The starting design was an antibody Fv modelled against a nitroreductase family protein from Giardia intestinalis. Predicted interfaces, not measured affinities, underlie every structure and outcome here.

Target sequence: MPPICDAILRRRAIKQYTKESVSIEAIEYLRKVAVAIPTGHNTRHTEFAFVTNPRIIKTISQAKGEKAEYMQHAKLLIVVMGIQNDGVTSIATDMSIAAAMIQLACSDFGLACSWEQFYGRKNVYGEDSERIVLDVLRLLNSPNRRVLCALAIGYPAVQMPPADMHENGRIYMIE

Starting design: VH: QVQLQESGAELVRPGASVKLSCKASGYSITKMIINWVKQRPGQGLEWIGNIYPKKDKVNYNQKFKDKATLTVDKSSNTAYIQLSSPTSEDSAVYYCTRLGIIESYWGQGTTLTVSA VL: DIQLTQSPALMSASPGEKVTMTCSASSSVDFMYWYQQKPRSSPKPWIYLTDRLASGVPARFSGSGSGTSYSLTISSMEAEDAATYYCQQYTNGRYTFGGGTKLELK

The predicted pose of the binder on its target:
Amino acid sequence: MPPICDAILRRRAIKQYTKESVSIEAIEYLRKVAVAIPTGHNTRHTEFAFVTNPRIIKTISQAKGEKAEYMQHAKLLIVVMGIQNDGVTSIATDMSIAAAMIQLACSDFGLACSWEQFYGRKNVYGEDSERIVLDVLRLLNSPNRRVLCALAIGYPAVQMPPADMHENGRIYMIE
Amino acid sequence: QVQLQESGAELVRPGASVKLSCKASGYSITKMIINWVKQRPGQGLEWIGNIYPKKDKVNYNQKFKDKATLTVDKSSNTAYIQLSSPTSEDSAVYYCTRLGIIESYWGQGTTLTVSA
Amino acid sequence: DIQLTQSPALMSASPGEKVTMTCSASSSVDFMYWYQQKPRSSPKPWIYLTDRLASGVPARFSGSGSGTSYSLTISSMEAEDAATYYCQQYTNGRYTFGGGTKLELK
């Protein structure tokens, strides 16, 4: 199995983490990966907040409600953001590509990575979930900043079975 | 945006059940948590409880468990607090609030006076 | 429920004085919220998430603390700061308010 294909097929959204902090080496590597990911029309409008403070992680987890409660136990969040300016026509797409590539890169360090969506979401108090995240991170200095998701990262505390590879009629071969 | 409009002042006799209202606009009241807070004249703030209709969830401060009943009417987008067997101890301003993570909203409150 | 004890219940300060009031929780909380209330007015959001000032709050105000011990500080008292201040916490869907600190202008 080619290494990248194997990583893609084995990756699962594990939401239980050990108590071990994410290594400095892993964080440095993931920073390089994040800024190297291409954007549409080379706009480079994507931004990334690396969060290790447990109180800040817990507050961000509360911005989504009960389904995101597991995030408070993550050892690292990578908050994937972008600046919506006039020349940017693909902000959600560019942020999604970045988040997906970071998820895959976590496999190089044996890290679990789960995606929690914030884009366009409101919490149980009717508050804009993106604004909560930006306020907590002290990043309200740009009115055009958007938050796609938080990637909840830690060393996996459980195993999950391999992904289902059954096609279910979703592949069309045109010859 | 989401706004809460409280009912006007009420004057009731002891024992006469009373129901105070809080109408939401700009968002469905069934999708948010509404808190109720009591303040007697010259006294501090007391959390009565909250209601989250989407999860069929009502939480009460133990002190108010047998006094207050929190409900929602989806068709009028209105939350209610009903006070059973009011006494002079229930004379207070009642607030319908949203107590969020980064914002909170407090209206003017509803003054309830329980008289002889 | 977590009990919040504010101290002192009543205090006074002259213009220019530093003011500090406290809020103690019966068990650890993650964040503290503060409200300012003047007579015949609704409580106004003042400090949220322990140390962030609500919109329109003067920079002379600050909040601090963690665990069970939190405080609100005014670096230099002004006449308009005379009010009652309430602390508030949220844990597991439940809310608690402190008894209040009434701050008077001396």

Numbering runs sequentially along each chain rather than following an antibody scheme. The heavy chain sat against the target's Val124–Glu127 loop, with CDR-H3 hydrogen bonding through its backbone to Glu127 and reaching the helix bearing Ile132 and Asp135. The light chain touched target Tyr125 and spanned from Lys58 and Thr59 to Asp135 and Arg138. Each round mutated the parent sequence, meaning the best design up to that point.

## Round 1: heavy-chain I101L, light-chain Y90M

Heavy-chain Ile101, in CDR-H3, packed against target Gln62, Tyr125 and Ile132, while light-chain Tyr90, in CDR-L3, hydrogen bonded to Tyr125. Predicted affinity improved over the parent sequence, and both mutations were carried forward.

Leu101 kept the backbone bond to target Glu127 and the Ile132 contact, while Met90 only grazed Tyr125. Light-chain Arg52 also shifted toward target Val136. The contacts offer no clear explanation, and neither mutation can be credited alone.

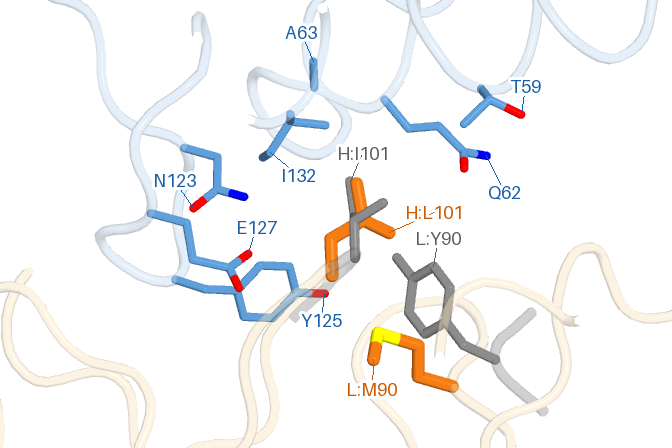
Heavy-chain I101L and light-chain Y90M near target Tyr125 and Ile132, with old side chains gray, new ones orange and target residues blue. The close-ups each come from a single predicted structure, whose polar contacts are dashed; the text counts only contacts that most of the models share.

## Round 2: heavy-chain I102K, light-chain L49Y

Heavy-chain Ile102 lay against target Arg131 and Ile132, and light-chain Leu49, in CDR-L2, brushed Val136. Carrying both mutations, the complex appeared less stable in the model than the parent's.

Lys102 formed a salt bridge with target Asp135, and Tyr49 reached Thr59 and Val136. However, target Arg131 lost both its packing with position 102 and its salt bridge to heavy-chain Glu103, which may have outweighed those gains.

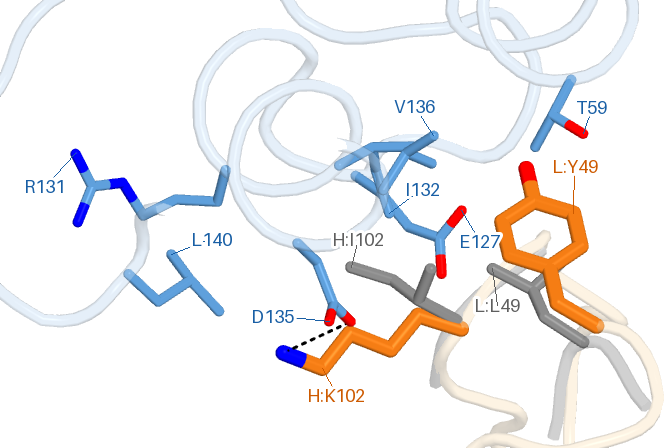
Heavy-chain I102K and light-chain L49Y with target Thr59, Arg131, Asp135 and Val136.

## Round 3: heavy-chain G100R

Heavy-chain Gly100, in CDR-H3, made only glancing contact with target Tyr125 and Glu127. Judged against the parent sequence, G100R conferred greatly diminished predicted binding.

Arg100 looked attractive, forming a salt bridge with target Glu127 and a hydrogen bond to the Tyr125 backbone. The cost may lie in crowding, or in losing a backbone shape that glycine adopts easily.

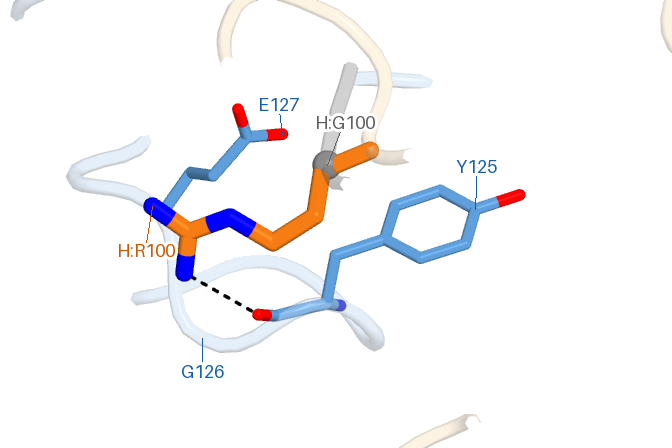
Heavy-chain G100R beside target Tyr125, Gly126 and Glu127.

## Round 4: heavy-chain L101F, light-chain G93L

Heavy-chain Leu101 rested on target Ile132, whereas light-chain Gly93, in CDR-L3, had no consistent contact. Predicted affinity stayed about level with the parent sequence, which was kept.

Phe101 spread across target Thr59, Gln62, Tyr125 and Ile132, and Leu93 reached Tyr125, while heavy-chain Ile33 left target Val124. There seemed to be room for an aromatic ring at 101, but the added hydrophobic contact brought no net benefit.

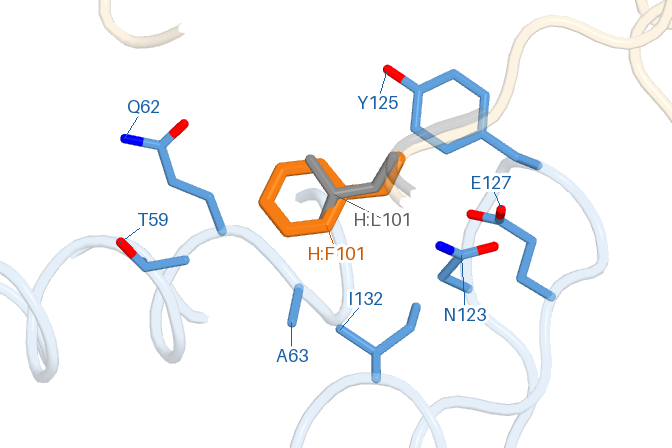
Heavy-chain L101F among target Thr59, Gln62, Tyr125 and Ile132.

## Round 5: heavy-chain I33E and G100R

Heavy-chain Ile33, in CDR-H1, packed against target Val124 and Tyr125, and Gly100 skimmed the same loop. With these mutations, the modelled complex appeared far less stable than the parent's.

No reliable binding pose emerged. Putting a carboxylate against valine and tyrosine is plausibly costly, but G100R was already damaging alone, so the effect of I33E is unresolved.

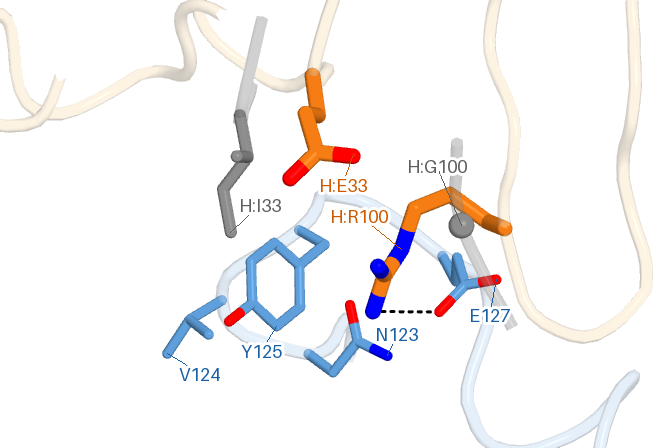
Heavy-chain I33E and G100R with target Val124, Tyr125 and Glu127.

## Round 6: heavy-chain M32H

Heavy-chain Met32, in CDR-H1, had no lasting contact with the target. Against the parent sequence, M32H conferred improved predicted binding and was carried forward.

His32 settled against target Gly126, where the absence of a side chain may let a flat ring approach closely. Heavy-chain Leu101 gained target Ala63, heavy-chain Ile102 gained Asp135, and light-chain Asp30 gained Gln62. Some contacts disappeared, including heavy-chain Arg98's bond to the target Tyr125 backbone, so the benefit may reflect a reseating of the whole Fv.

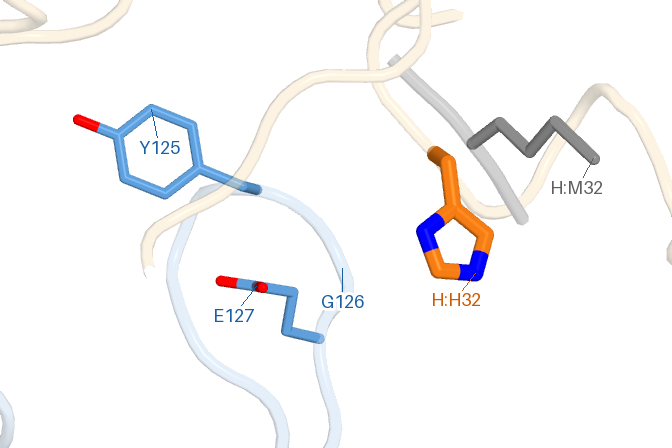
Heavy-chain M32H near target Tyr125, Gly126 and Glu127, with the old binder laid onto the new pose.

## Round 7: heavy-chain L101G

Heavy-chain Leu101 now touched target Ala63, Tyr125 and Ile132. Predicted affinity fell far below that of the parent sequence.

The glycine variant could not be placed on the target with confidence. Removing the side chain probably emptied a hydrophobic space between two helices and the loop, and may have loosened CDR-H3.

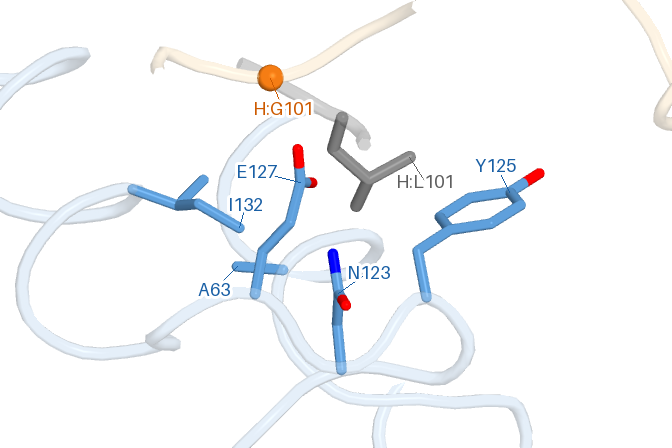
Heavy-chain L101G with target Ala63, Tyr125 and Ile132.

## Round 8: light-chain M90W

Light-chain Met90 leaned on target Tyr125. Carrying M90W, the complex was predicted to be much less stable than the parent's.

Trp90 still touched target Tyr125, but heavy-chain Leu101 lost both Tyr125 and Ala63. The rigid indole likely disturbed neighboring packing that flexible methionine accommodated.

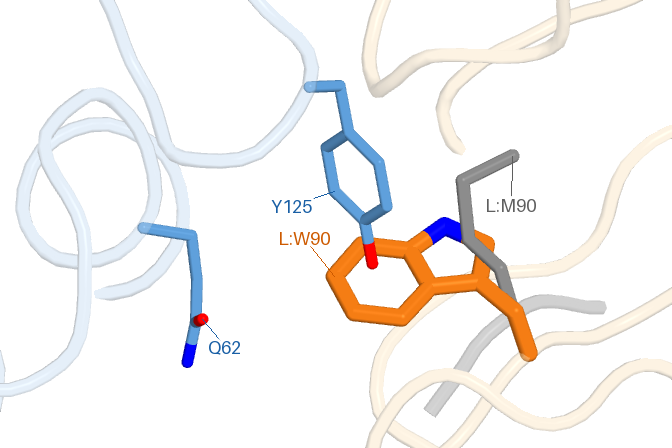
Light-chain M90W near target Gln62 and Tyr125, with the old binder laid onto the new pose.

## Round 9: light-chain F31R and M90Y

Light-chain Phe31, in CDR-L1, covered target Thr59, Gln62 and Ala63, while Met90 met Tyr125. Relative to the parent sequence, the pair conferred diminished predicted binding.

Arg31 hydrogen bonded to target Thr59 and Gln62, and Tyr90 scarcely reached Tyr125. Heavy-chain Leu101 again lost target Ala63 and Tyr125. Polar bonds may have been a poor trade for aromatic packing, although either mutation could be responsible.

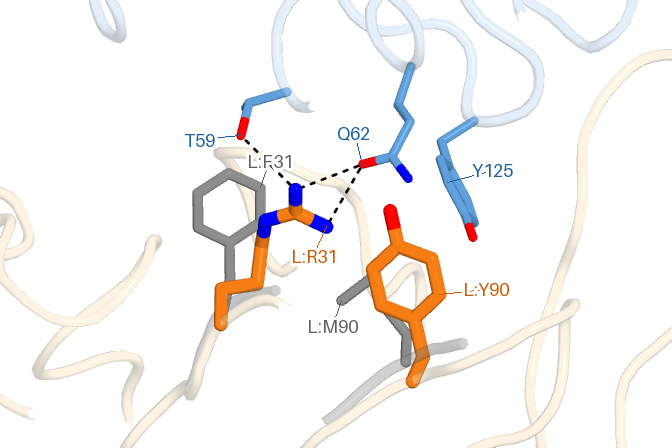
Light-chain F31R and M90Y with target Thr59, Gln62 and Tyr125, the old binder laid onto the new pose.

## Round 10: light-chain Y48F

Light-chain Tyr48, a framework residue, both packed against and hydrogen bonded to target Asp135. Predicted affinity dropped sharply from the parent sequence.

Phe48 kept the packing, and no other contact changed. That points to the missing hydroxyl, whose removal probably left the target carboxylate partly covered and short of a partner.

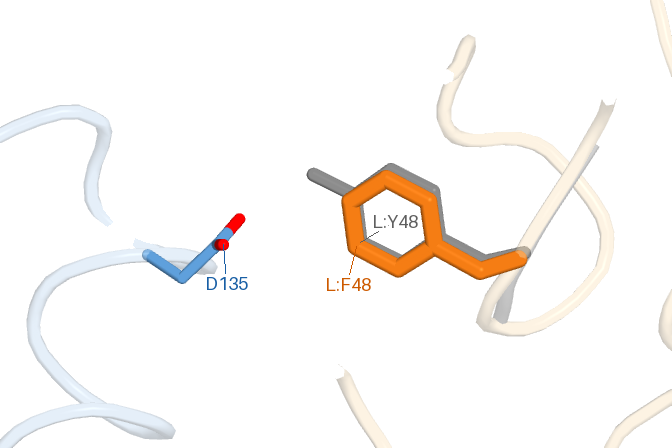
Light-chain Y48F beside target Asp135.

## Round 11: heavy-chain G100D

Heavy-chain Gly100 still lay at the fringe of target Tyr125 and Glu127. With G100D, the modelled complex appeared far less stable than the parent's.

Asp100 pressed against both, bringing its negative charge close to target Glu127. Repulsion may have contributed, but oppositely charged arginine also fared badly, so a need for glycine's size or backbone freedom fits better.

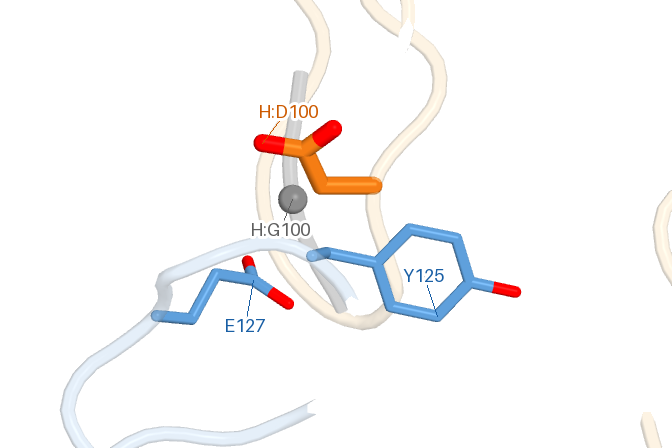
Heavy-chain G100D beside target Tyr125 and Glu127.

## Round 12: heavy-chain L99F, light-chain F31L

Heavy-chain Leu99, in CDR-H3, grazed target Tyr125, and light-chain Phe31 lay across Thr59, Gln62 and Ala63. Compared with the parent sequence, these mutations weakened predicted binding.

Phe99 came no closer to engaging target Tyr125, while Leu31 retained only Thr59. Reduced coverage of that helix is a plausible cause, though L99F may share the blame.

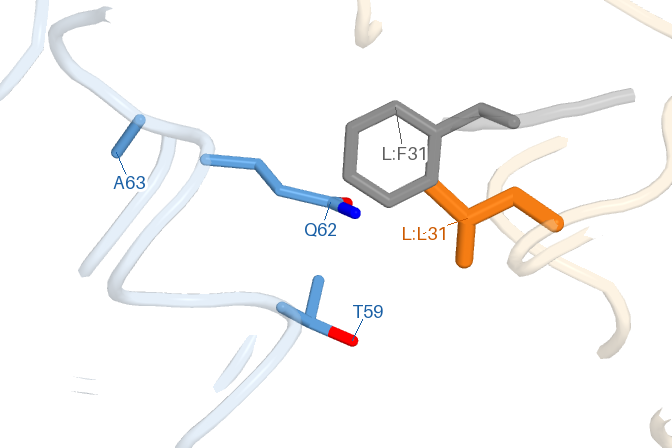
Light-chain F31L with target Thr59, Gln62 and Ala63.

## Round 13: light-chain F31T

This round changed only light-chain Phe31, the ring on target Thr59, Gln62 and Ala63. Predicted affinity diminished versus the parent sequence.

Thr31 held no consistent target contact, and heavy-chain Leu101 lost target Ala63. Together with the arginine and leucine variants, this suggests that the helix face favors a broad hydrophobic ring.

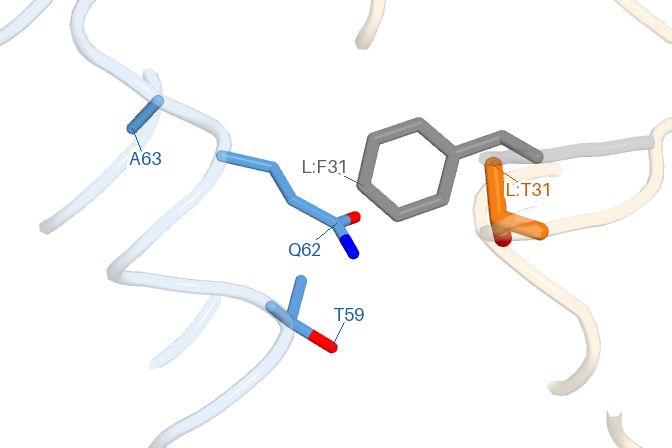
Light-chain F31T with target Thr59, Gln62 and Ala63.

## Round 14: heavy-chain I102T and E103A

Heavy-chain Ile102 packed against target Arg131, Ile132 and Asp135. Its neighbor Glu103 lay against target Glu127 despite their like charges. Carrying both mutations, the complex appeared much less stable in the model than the parent's.

Both backbone bonds to target Glu127 survived, and Thr102 added another hydrogen bond to it. But Thr102 packed only against Ile132, and Ala103 lost the Glu127 packing. Shrinking both side chains probably cost more than removing the repulsion gained.

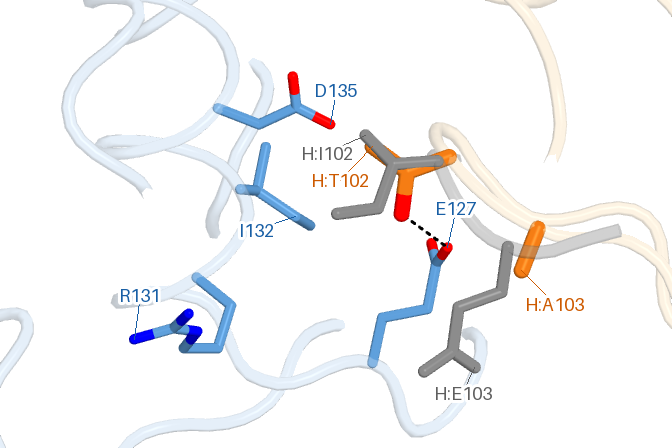
Heavy-chain I102T and E103A with target Glu127, Arg131, Ile132 and Asp135.

## Round 15: heavy-chain H32L and E103Y

Heavy-chain His32 rested on target Gly126, and heavy-chain Glu103 on target Glu127. Judged against the parent sequence, the pair conferred diminished predicted binding.

Tyr103 kept the target Glu127 contacts and hydrogen bonded to Arg131. However, Leu32 left Gly126 and only brushed Tyr125, while heavy-chain Ile102 lost target Arg131 and Asp135. Undoing the fit that histidine brought could explain this, but E103Y was not tested separately.

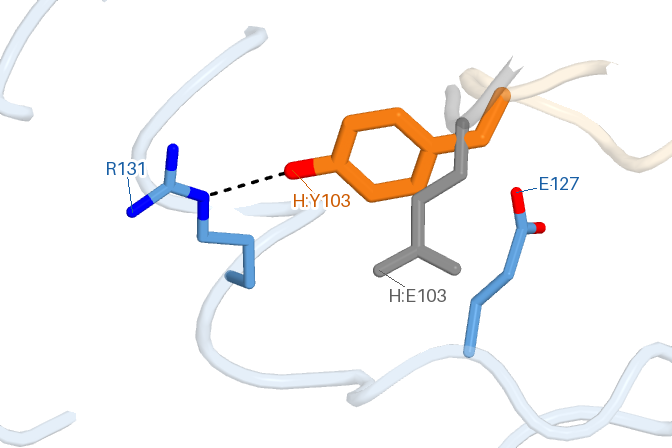
Heavy-chain E103Y with target Glu127 and Arg131.

## Round 16: heavy-chain I33L, light-chain R52L

Heavy-chain Ile33 touched target Tyr125. Light-chain Arg52, in CDR-L2, packed against target Val136 and bonded to its backbone, close to the positive Arg138. Predicted affinity was roughly retained, and the parent sequence stayed in place.

Both leucines preserved the packing. Losing the arginine's hydrogen bond may have been offset by relief of its repulsion with target Arg138.

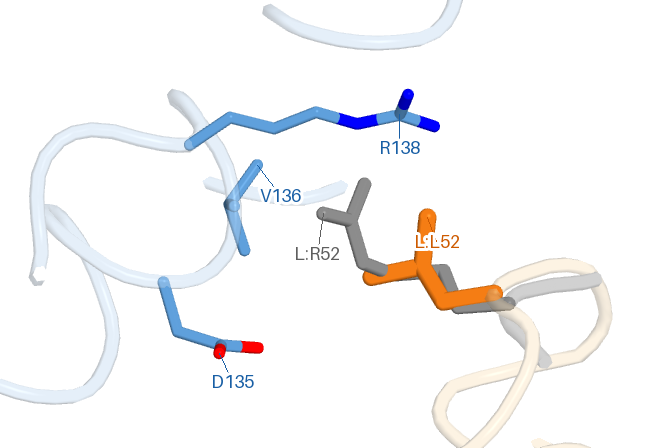
Light-chain R52L with target Asp135, Val136 and Arg138.

## Round 17: heavy-chain H32R, light-chain M90Y

Heavy-chain His32 contacted target Gly126, and light-chain Met90 contacted Tyr125. With these mutations, the modelled complex appeared far less stable than the parent's.

Arg32 touched both target residues, and Tyr90 regained its hydrogen bond to Tyr125. Yet heavy-chain Leu101 lost target Ala63 and Ile102 lost Asp135. The Fv may have slid toward its starting fit, with neither mutation singled out as the cause.

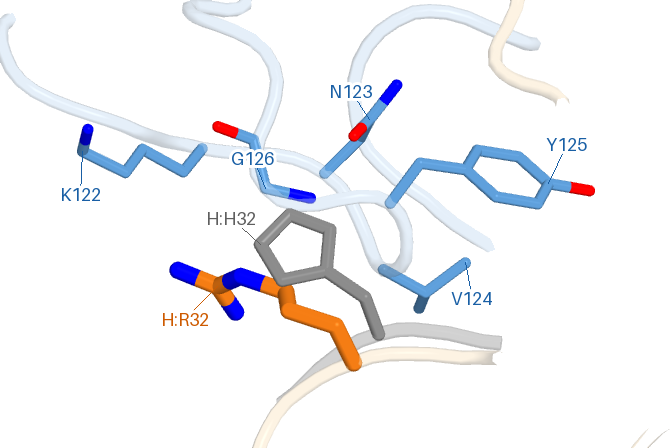
Heavy-chain H32R along target Lys122–Gly126, with the old binder laid onto the new pose.

## What the predictions favor

The best design came from round 6 and carried heavy-chain M32H and I101L plus light-chain Y90M. Its interface was modelled with confidence, and its predicted binding was far better than the starting design's.

Final design: VH: QVQLQESGAELVRPGASVKLSCKASGYSITKHIINWVKQRPGQGLEWIGNIYPKKDKVNYNQKFKDKATLTVDKSSNTAYIQLSSPTSEDSAVYYCTRLGLIESYWGQGTTLTVSA VL: DIQLTQSPALMSASPGEKVTMTCSASSSVDFMYWYQQKPRSSPKPWIYLTDRLASGVPARFSGSGSGTSYSLTISSMEAEDAATYYCQQMTNGRYTFGGGTKLELK

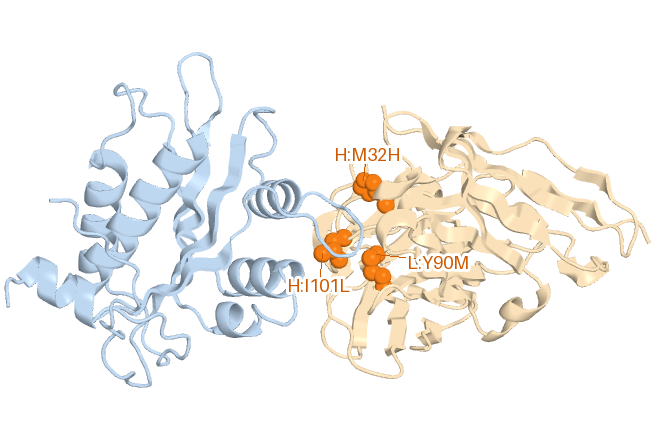
The final complex, with the target pale blue, the binder pale orange and side chains that differ from the start as orange spheres.

On the heavy chain, the predictions favor a sizable hydrophobic residue at 101, between target Ala63, Tyr125 and Ile132, and probably isoleucine at 102 against the Arg131–Asp135 helix. They favor glycine at 100, histidine at 32 against target Gly126, and backbone hydrogen bonds from 101–103 to target Glu127.

On the light chain, they favor Tyr48 with its hydroxyl on target Asp135, Phe31 across the Thr59–Ala63 helix, and flexible Met90 beside Tyr125. Heavy-chain 33 and light-chain 52 tolerated leucine when changed together.

The predictions argue against charged side chains at heavy-chain 100, stripping the side chain from heavy-chain 101, tryptophan at light-chain 90, and trading established packing for extra salt bridges or hydrogen bonds.